Q: What surface does this minibinder cover on its target, the ribosomal silencing factor RsfS?

The target sequence is: MQERIERIIKILDAKKAEAIEAIDMSGREYIAKCVIIATTMGERHAYSLTDDLKEGLKDEGEQFLGIESSGDWVVIDLGDILIHLMSAQYRAKYNIEEFLSKLKEVKA

The starting binder, 76 residues long, is: SNNMSEEEARRAILDFKIEAGLSDSDYFALLALVYVFFRGGRNPKIFELLIDFLGSAIEDPELRKAFIKLAKKILN

Folding the sequences together gives this model.
């Protein structure tokens, strides 16, 4: 798990994604055990990062279960890891970090 | 069964986007809700929390009300 998270962060960082957060959701009743959130400069940057993730992870045994995208927001499902690529505006508006924090406060 | 399929849910969300004039980001927030719901085995506890949280991001109160109503219909 930790090695996979570090590999994903390295790919995102190499292409200048900002404010990369990895949120541990292990032991919670959520679809993923880890959520990675990164800030992008916009749609082109988010799609470029998505392509780099596909290329950099394809030989590491990762399965892309789903990719949902619209403009400045991309969600990538690797099974036990979810990745959100969002503009600063969308990240602030929808505040997925706060949602996950509140979900972690609820006892299982 | 009365359960809406993922395909039916995604179609309903697209129709709602067009009819109500949802912004692209609000439309995608609703698609993300549906993704989590069906991927998580129709877990209503998580879905209800997501509905309330993402709905609060919608500033127009009539649009927010309609968004929440659609999301709860998908839950059933």

A: It covers a stretch of strands, the helices beside them and nearby loops. Binder helix 2 crosses the strands, around target Glu68, Trp73, Val75 and Asp77, while helix 3 lies against target Tyr30, Tyr94 and Phe99. All structures and binding outcomes here are computed rather than measured.

Q: Each trial mutates the working design, the best binder so far. What does glycine 40 to leucine do?

A: It is predicted to diminish binding sharply, so the glycine stays. Binder Gly40, in helix 2, only grazes target Ile31. There may be too little room for a large side chain, but the variant cannot be placed reliably on the target, so that is an inference.

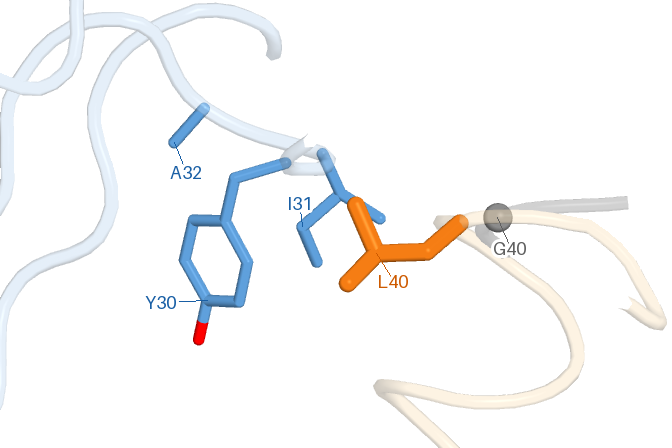
Glycine 40 to leucine, overlaid on the earlier pose, with the old residue gray, the new one orange and target Tyr30, Ile31 and Ala32 blue. The close-ups each come from a single predicted structure, whose polar contacts are dashed; the text follows the consensus of the predictions, so the two can differ.

Q: And phenylalanine 28 to methionine?

A: This mutation is predicted to boost binding and enters the working design. From helix 2, both side chains rest against target Glu68, Ser69, Ser70, Trp73 and Val75. Flexible methionine may follow that surface better than a rigid ring. Binder Asp24 also gains a backbone hydrogen bond with target Ser70.

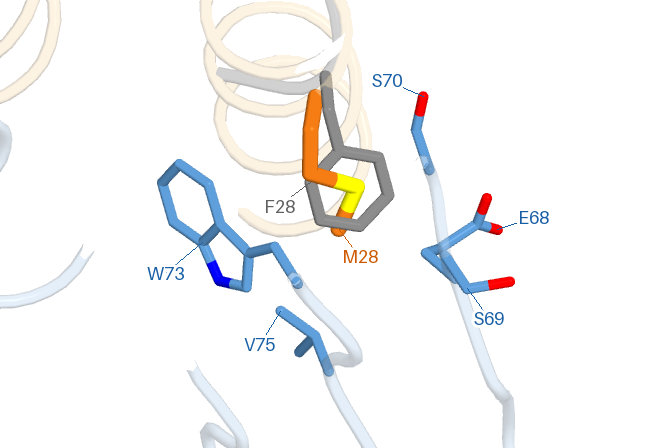
Phenylalanine 28 to methionine, with target Glu68, Ser70, Trp73 and Val75.

Q: What about serine 25 to alanine together with tyrosine 35 to alanine?

A: The pair is predicted to diminish binding greatly and is dropped. In helix 2, binder Ser25 touches target Tyr90 and hydrogen-bonds to Tyr94, while binder Tyr35 lies over target Gly66 and Glu68 and hydrogen-bonds to Asp77. Both hydroxyls are lost, but with two mutations and no trustworthy pose, neither can be singled out.

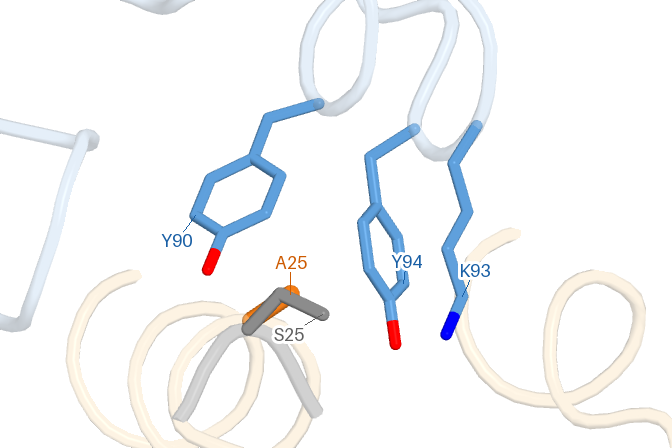
Serine 25 to alanine, with target Tyr90, Lys93 and Tyr94.

Q: How does arginine 39 to lysine fare, combined with leucine 50 to valine?

A: Predicted binding is much diminished, and neither is kept. Lysine, in helix 2, preserves arginine's salt bridge to target Asp77 and hydrogen bond to the Gly79 backbone. Valine, in helix 3, still meets target Phe99, though binder Ile46 loses target Glu29. Shorter side chains may fit less snugly, but such similar contacts hardly explain the size of the loss.

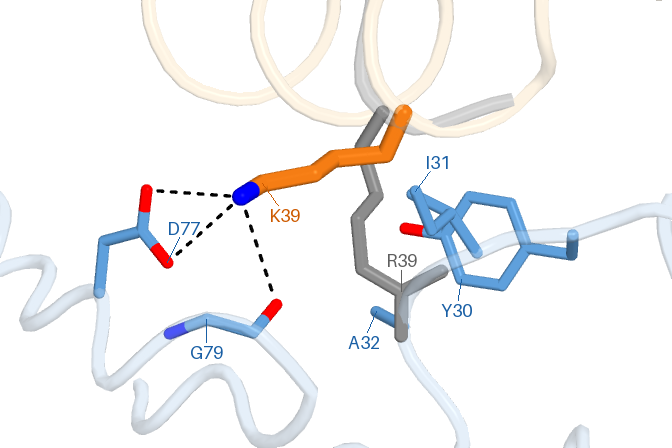
Arginine 39 to lysine, the old binder overlaid on the new pose, with target Ile31, Asp77 and Gly79.

Q: What happens with valine 36 to tryptophan?

A: It is predicted to diminish binding severely, so valine remains. Binder Val36, in helix 2, sits against target Ile31, whereas tryptophan reaches target Met25, Val35, Phe99 and Leu103. Meanwhile binder Tyr35 loses its hydrogen bond to target Asp77, and binder Arg39 leaves target Ile31. The bulky ring seems to win contacts at its neighbours' expense.

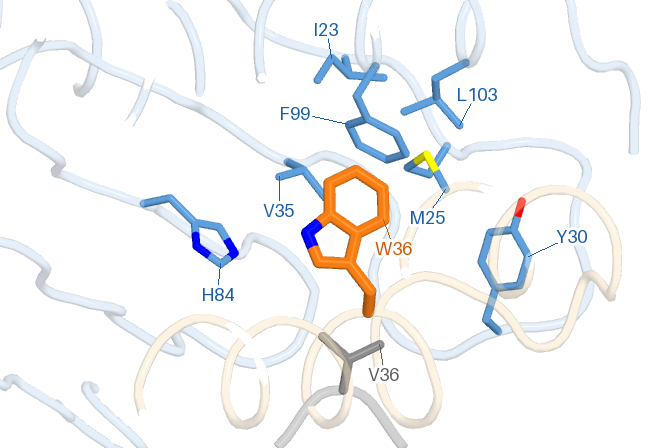
Valine 36 to tryptophan, with target Met25, Val35, Phe99 and Leu103.

Q: And phenylalanine 53 to histidine?

A: Histidine is predicted to boost binding and is carried forward. The phenylalanine, in helix 3, leans on target Asn95, Glu98 and Phe99. Histidine still lies against the latter two and adds hydrogen bonds to target Lys102 and the backbone of Tyr94 and Asn95. Its ring nitrogens probably satisfy polar groups that phenylalanine can only cover.

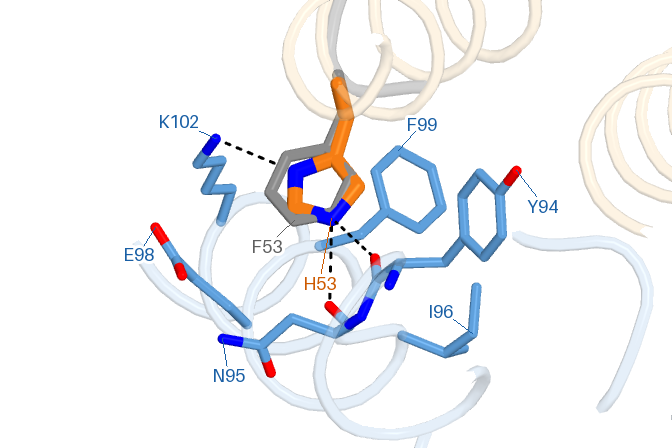
Phenylalanine 53 to histidine, with target Tyr94, Asn95, Glu98, Phe99 and Lys102.

Q: What does arginine 39 to isoleucine do?

A: It is predicted to diminish binding greatly, and arginine is retained. Isoleucine touches target Ile31 and Leu82 but cannot form arginine's salt bridge with target Asp77, which also loses its hydrogen bond from binder Tyr35. Nonpolar contact apparently cannot make up for depriving that carboxylate of its partners.

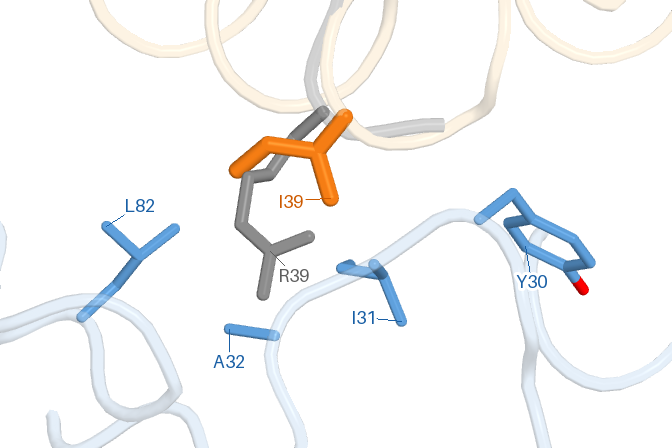
Arginine 39 to isoleucine, the old binder overlaid on the new pose, with target Ile31 and Leu82.

Q: How about alanine 32 to valine with leucine 75 to valine?

A: Together they are predicted to boost binding, and both join the working design. Binder Ala32, in helix 2, scarcely reaches target Trp73. Valine settles against that ring, while binder Ala29 loses touch with it. Binder position 75, in helix 4, has no lasting target contact either way. Better filling beside the tryptophan is a plausible cause, but the trial does not separate the mutations.

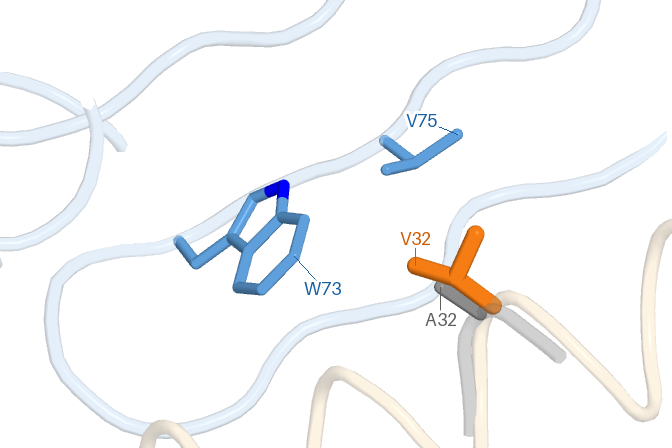
Alanine 32 to valine, with target Trp73 and Val75.

Q: And alanine 29 to methionine with arginine 39 to glycine?

A: This combination is predicted to diminish binding steeply and is set aside. Binder position 29, in helix 2, meets target Tyr94 with either side chain. Glycine gives up arginine's bonds to target Asp77 and Gly79, and binder Tyr35 again loses its hydrogen bond. That echoes the isoleucine trial, although the methionine may contribute.

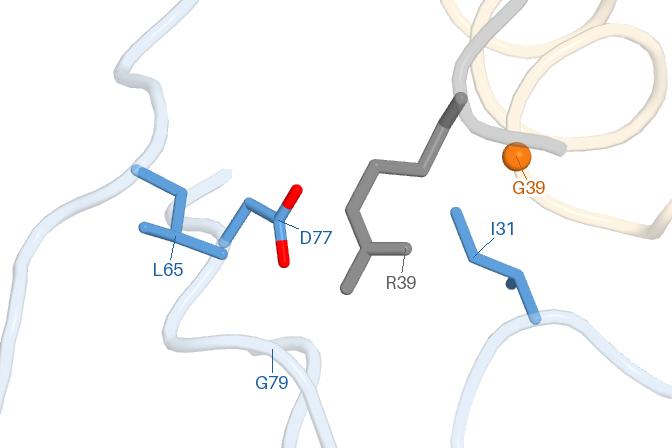
Arginine 39 to glycine, with target Ile31, Asp77 and Gly79.

Q: What comes of leucine 31 to lysine?

A: Predicted binding is about the same, so leucine stays. Binder Leu31, in helix 2, merely brushes target Glu68, Ser69 and Ser70. Lysine hydrogen-bonds to the target's Ser69 backbone, while binder Tyr27 loses contact with target Ser70. The gain and loss may cancel.

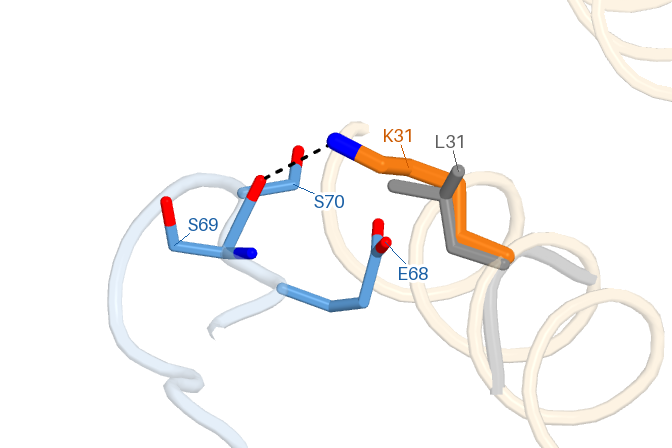
Leucine 31 to lysine, with target Glu68, Ser69 and Ser70.

Q: And leucine 31 to tyrosine?

A: Tyrosine is predicted to diminish binding strongly and is not adopted. It presses on target Glu68, which leucine only skims, and binder Tyr35 loses its contacts with target Gly66 and Glu68. A rigid ring here may crowd that neighbour in a way that flexible lysine avoids.

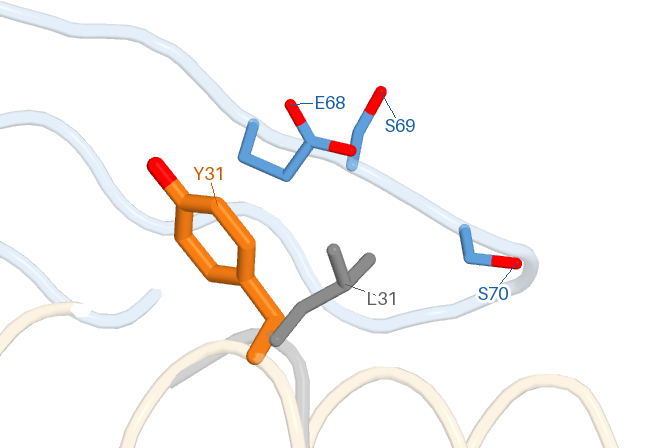
Leucine 31 to tyrosine, with target Glu68, Ser69 and Ser70.

Q: What about methionine 28 to tryptophan?

A: Binding is predicted to diminish sharply, and methionine is kept. Tryptophan abandons target Glu68, Ser69, Trp73 and Val75, lying instead against Ser70, Gly71, Asp72 and Tyr90. It appears too large for methionine's place on the strands.

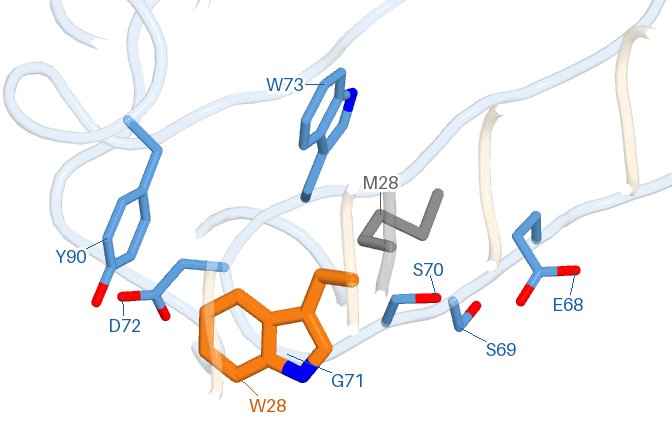
Methionine 28 to tryptophan, with target Ser70, Gly71, Asp72 and Tyr90.

Q: How does leucine 49 to arginine turn out?

A: It is predicted to diminish binding, so the working design stands. Binder Leu49, in helix 3, nestles against target Phe99, Lys102 and Leu103, which arginine hardly engages. Binder His53 also loses its contact with target Glu98 and its hydrogen bond to Lys102. A positive charge probably sits poorly on a greasy patch beside a lysine.

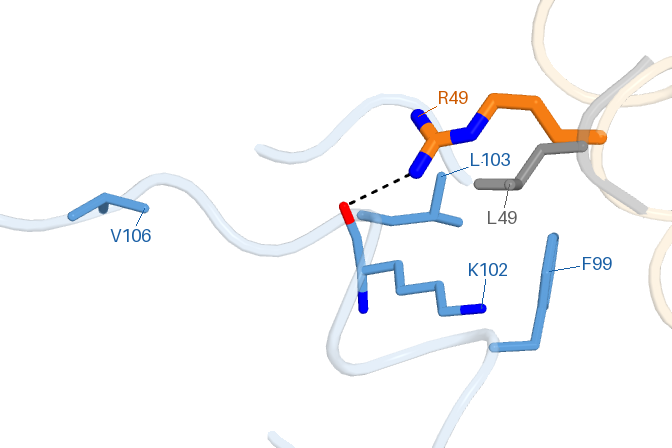
Leucine 49 to arginine, with target Phe99, Lys102 and Leu103.

Q: And methionine 28 to leucine?

A: Leucine is predicted to diminish binding greatly and is discarded. It keeps methionine's contacts with target Glu68, Ser69, Ser70 and Trp73 but misses Val75. Binder Asp24 and Tyr27 also lose touch with target Gly71 and Ser70, respectively. Taken with phenylalanine and tryptophan, this suggests the site favors a side chain that is both long and slender.

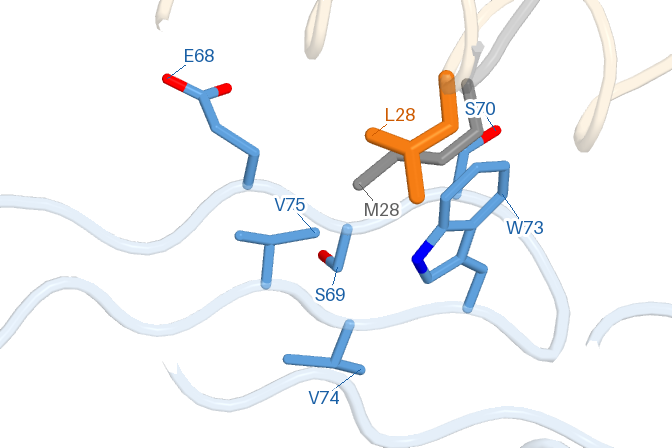
Methionine 28 to leucine, with target Glu68, Ser70, Trp73 and Val75.

Q: What does phenylalanine 47 to alanine do?

A: It is predicted to boost binding and becomes part of the working design. Neither residue at this helix 3 position makes a persistent target contact, and the one change elsewhere is that binder Ser25 stops resting on target Tyr94. The contacts do not explain the gain.

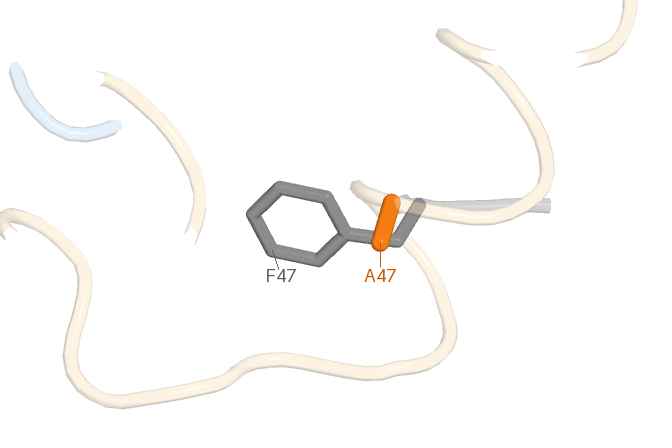
Phenylalanine 47 to alanine, with no target residue near enough to draw.

Q: And isoleucine 46 to phenylalanine?

A: It is predicted to leave binding essentially unchanged, so isoleucine remains. Binder Ile46, in helix 3, touches target Glu29, Tyr30 and Leu103, while phenylalanine touches target Tyr30 and Ile31. One set of contacts seems as good as the other.

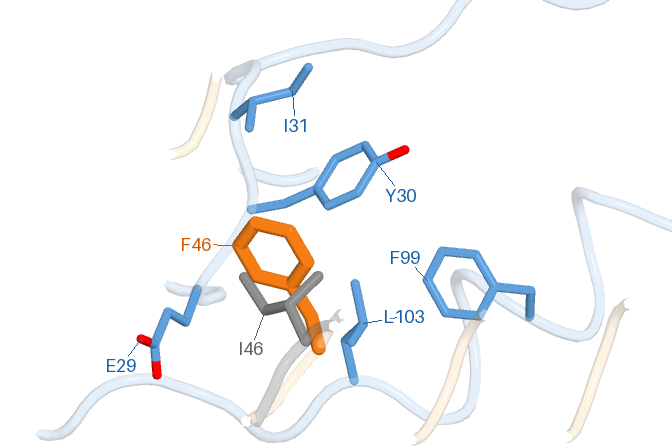
Isoleucine 46 to phenylalanine, with target Glu29, Tyr30, Ile31 and Leu103.

Q: What about aspartate 24 to glutamate?

A: Predicted binding holds roughly steady, and aspartate stays. Binder Asp24, in helix 2, makes a backbone hydrogen bond with target Ser70 and touches Gly71. Glutamate also hydrogen-bonds to that serine, and binder Arg39 gains a hydrogen bond to the target's Ile31 backbone. Either acid appears to fit.

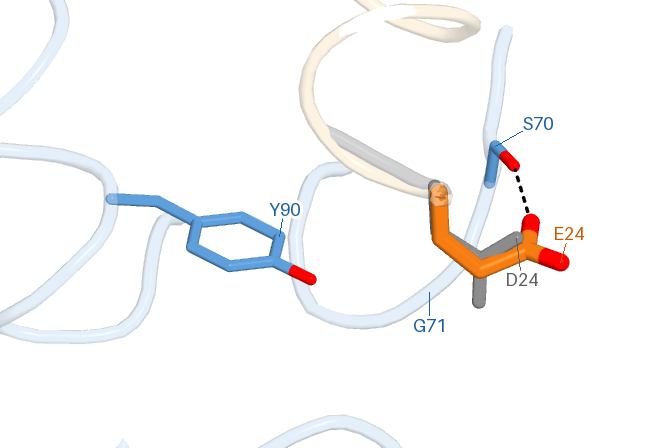
Aspartate 24 to glutamate, with target Ser70, Gly71 and Tyr90.

Q: How do serine 25 to tyrosine and valine 36 to alanine fare together?

A: They are predicted to diminish binding, and neither is carried forward. Tyrosine keeps serine's contact with target Tyr90 and adds a hydrogen bond to Asp72. Alanine, however, nearly loses the target loop where valine meets Tyr30 and Ile31. That gap may outweigh the new bond, though neither mutation is tested alone.

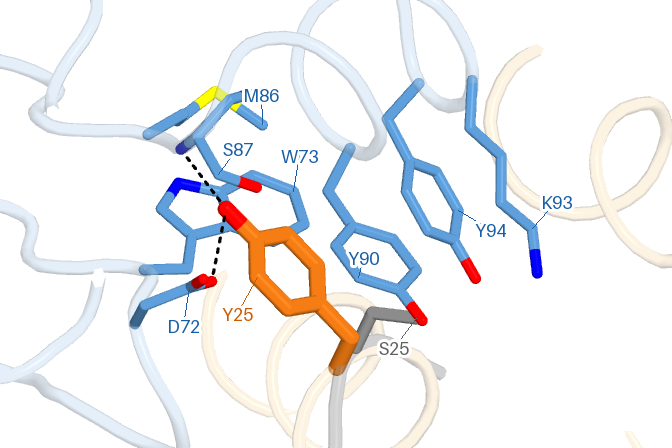
Serine 25 to tyrosine, with target Asp72, Tyr90 and Tyr94.

Q: And isoleucine 46 to valine?

A: Little change in binding is predicted, so isoleucine is retained. Valine keeps target Tyr30 but loses Glu29 and Leu103, while binder Leu49 picks up contact with the latter. Like the phenylalanine trial here, this suggests tolerance for nonpolar side chains of different sizes.

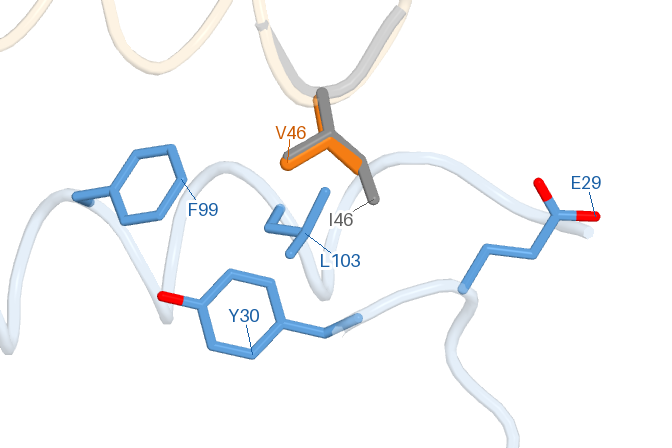
Isoleucine 46 to valine, with target Glu29, Tyr30 and Leu103.

Q: Which design comes out best overall?

A: The one combining phenylalanine 28 to methionine, alanine 32 to valine, phenylalanine 47 to alanine, phenylalanine 53 to histidine and leucine 75 to valine. Together these are predicted to boost binding greatly over the start, and the interface is modelled with confidence.

Its sequence is: SNNMSEEEARRAILDFKIEAGLSDSDYMALLVLVYVFFRGGRNPKIAELLIDHLGSAIEDPELRKAFIKLAKKIVN

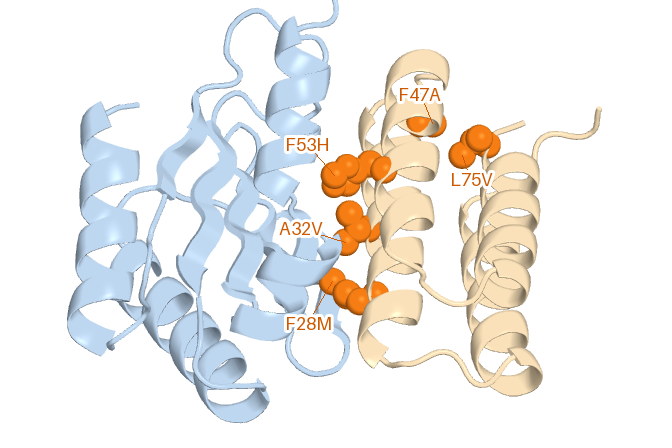
The whole final complex, with the target pale blue, the binder pale orange and side chains that differ from the start as orange spheres.

Q: What does this target want from a binder?

A: In binder helix 2, the predictions favor slender methionine at 28, reaching target Trp73 and Val75, and arginine at 39 with tyrosine at 35, both bonded to target Asp77. Modest nonpolar residues such as valine appear to suit 32 and 36, though the evidence for 32 and 35 comes from paired mutations.

In helix 3, they favor histidine at 53, hydrogen-bonded to the target's backbone and Lys102, and leucines at 49 and 50 near target Phe99. Alanine is preferred to phenylalanine at binder position 47, while 46 accepts several nonpolar side chains.

They disfavor replacing binder Arg39, putting a positive charge at 49, or using leucine at 28 or 40, tyrosine at 31, or tryptophan at 28 or 36. On this surface, new contacts tend not to help predicted binding when they displace existing ones.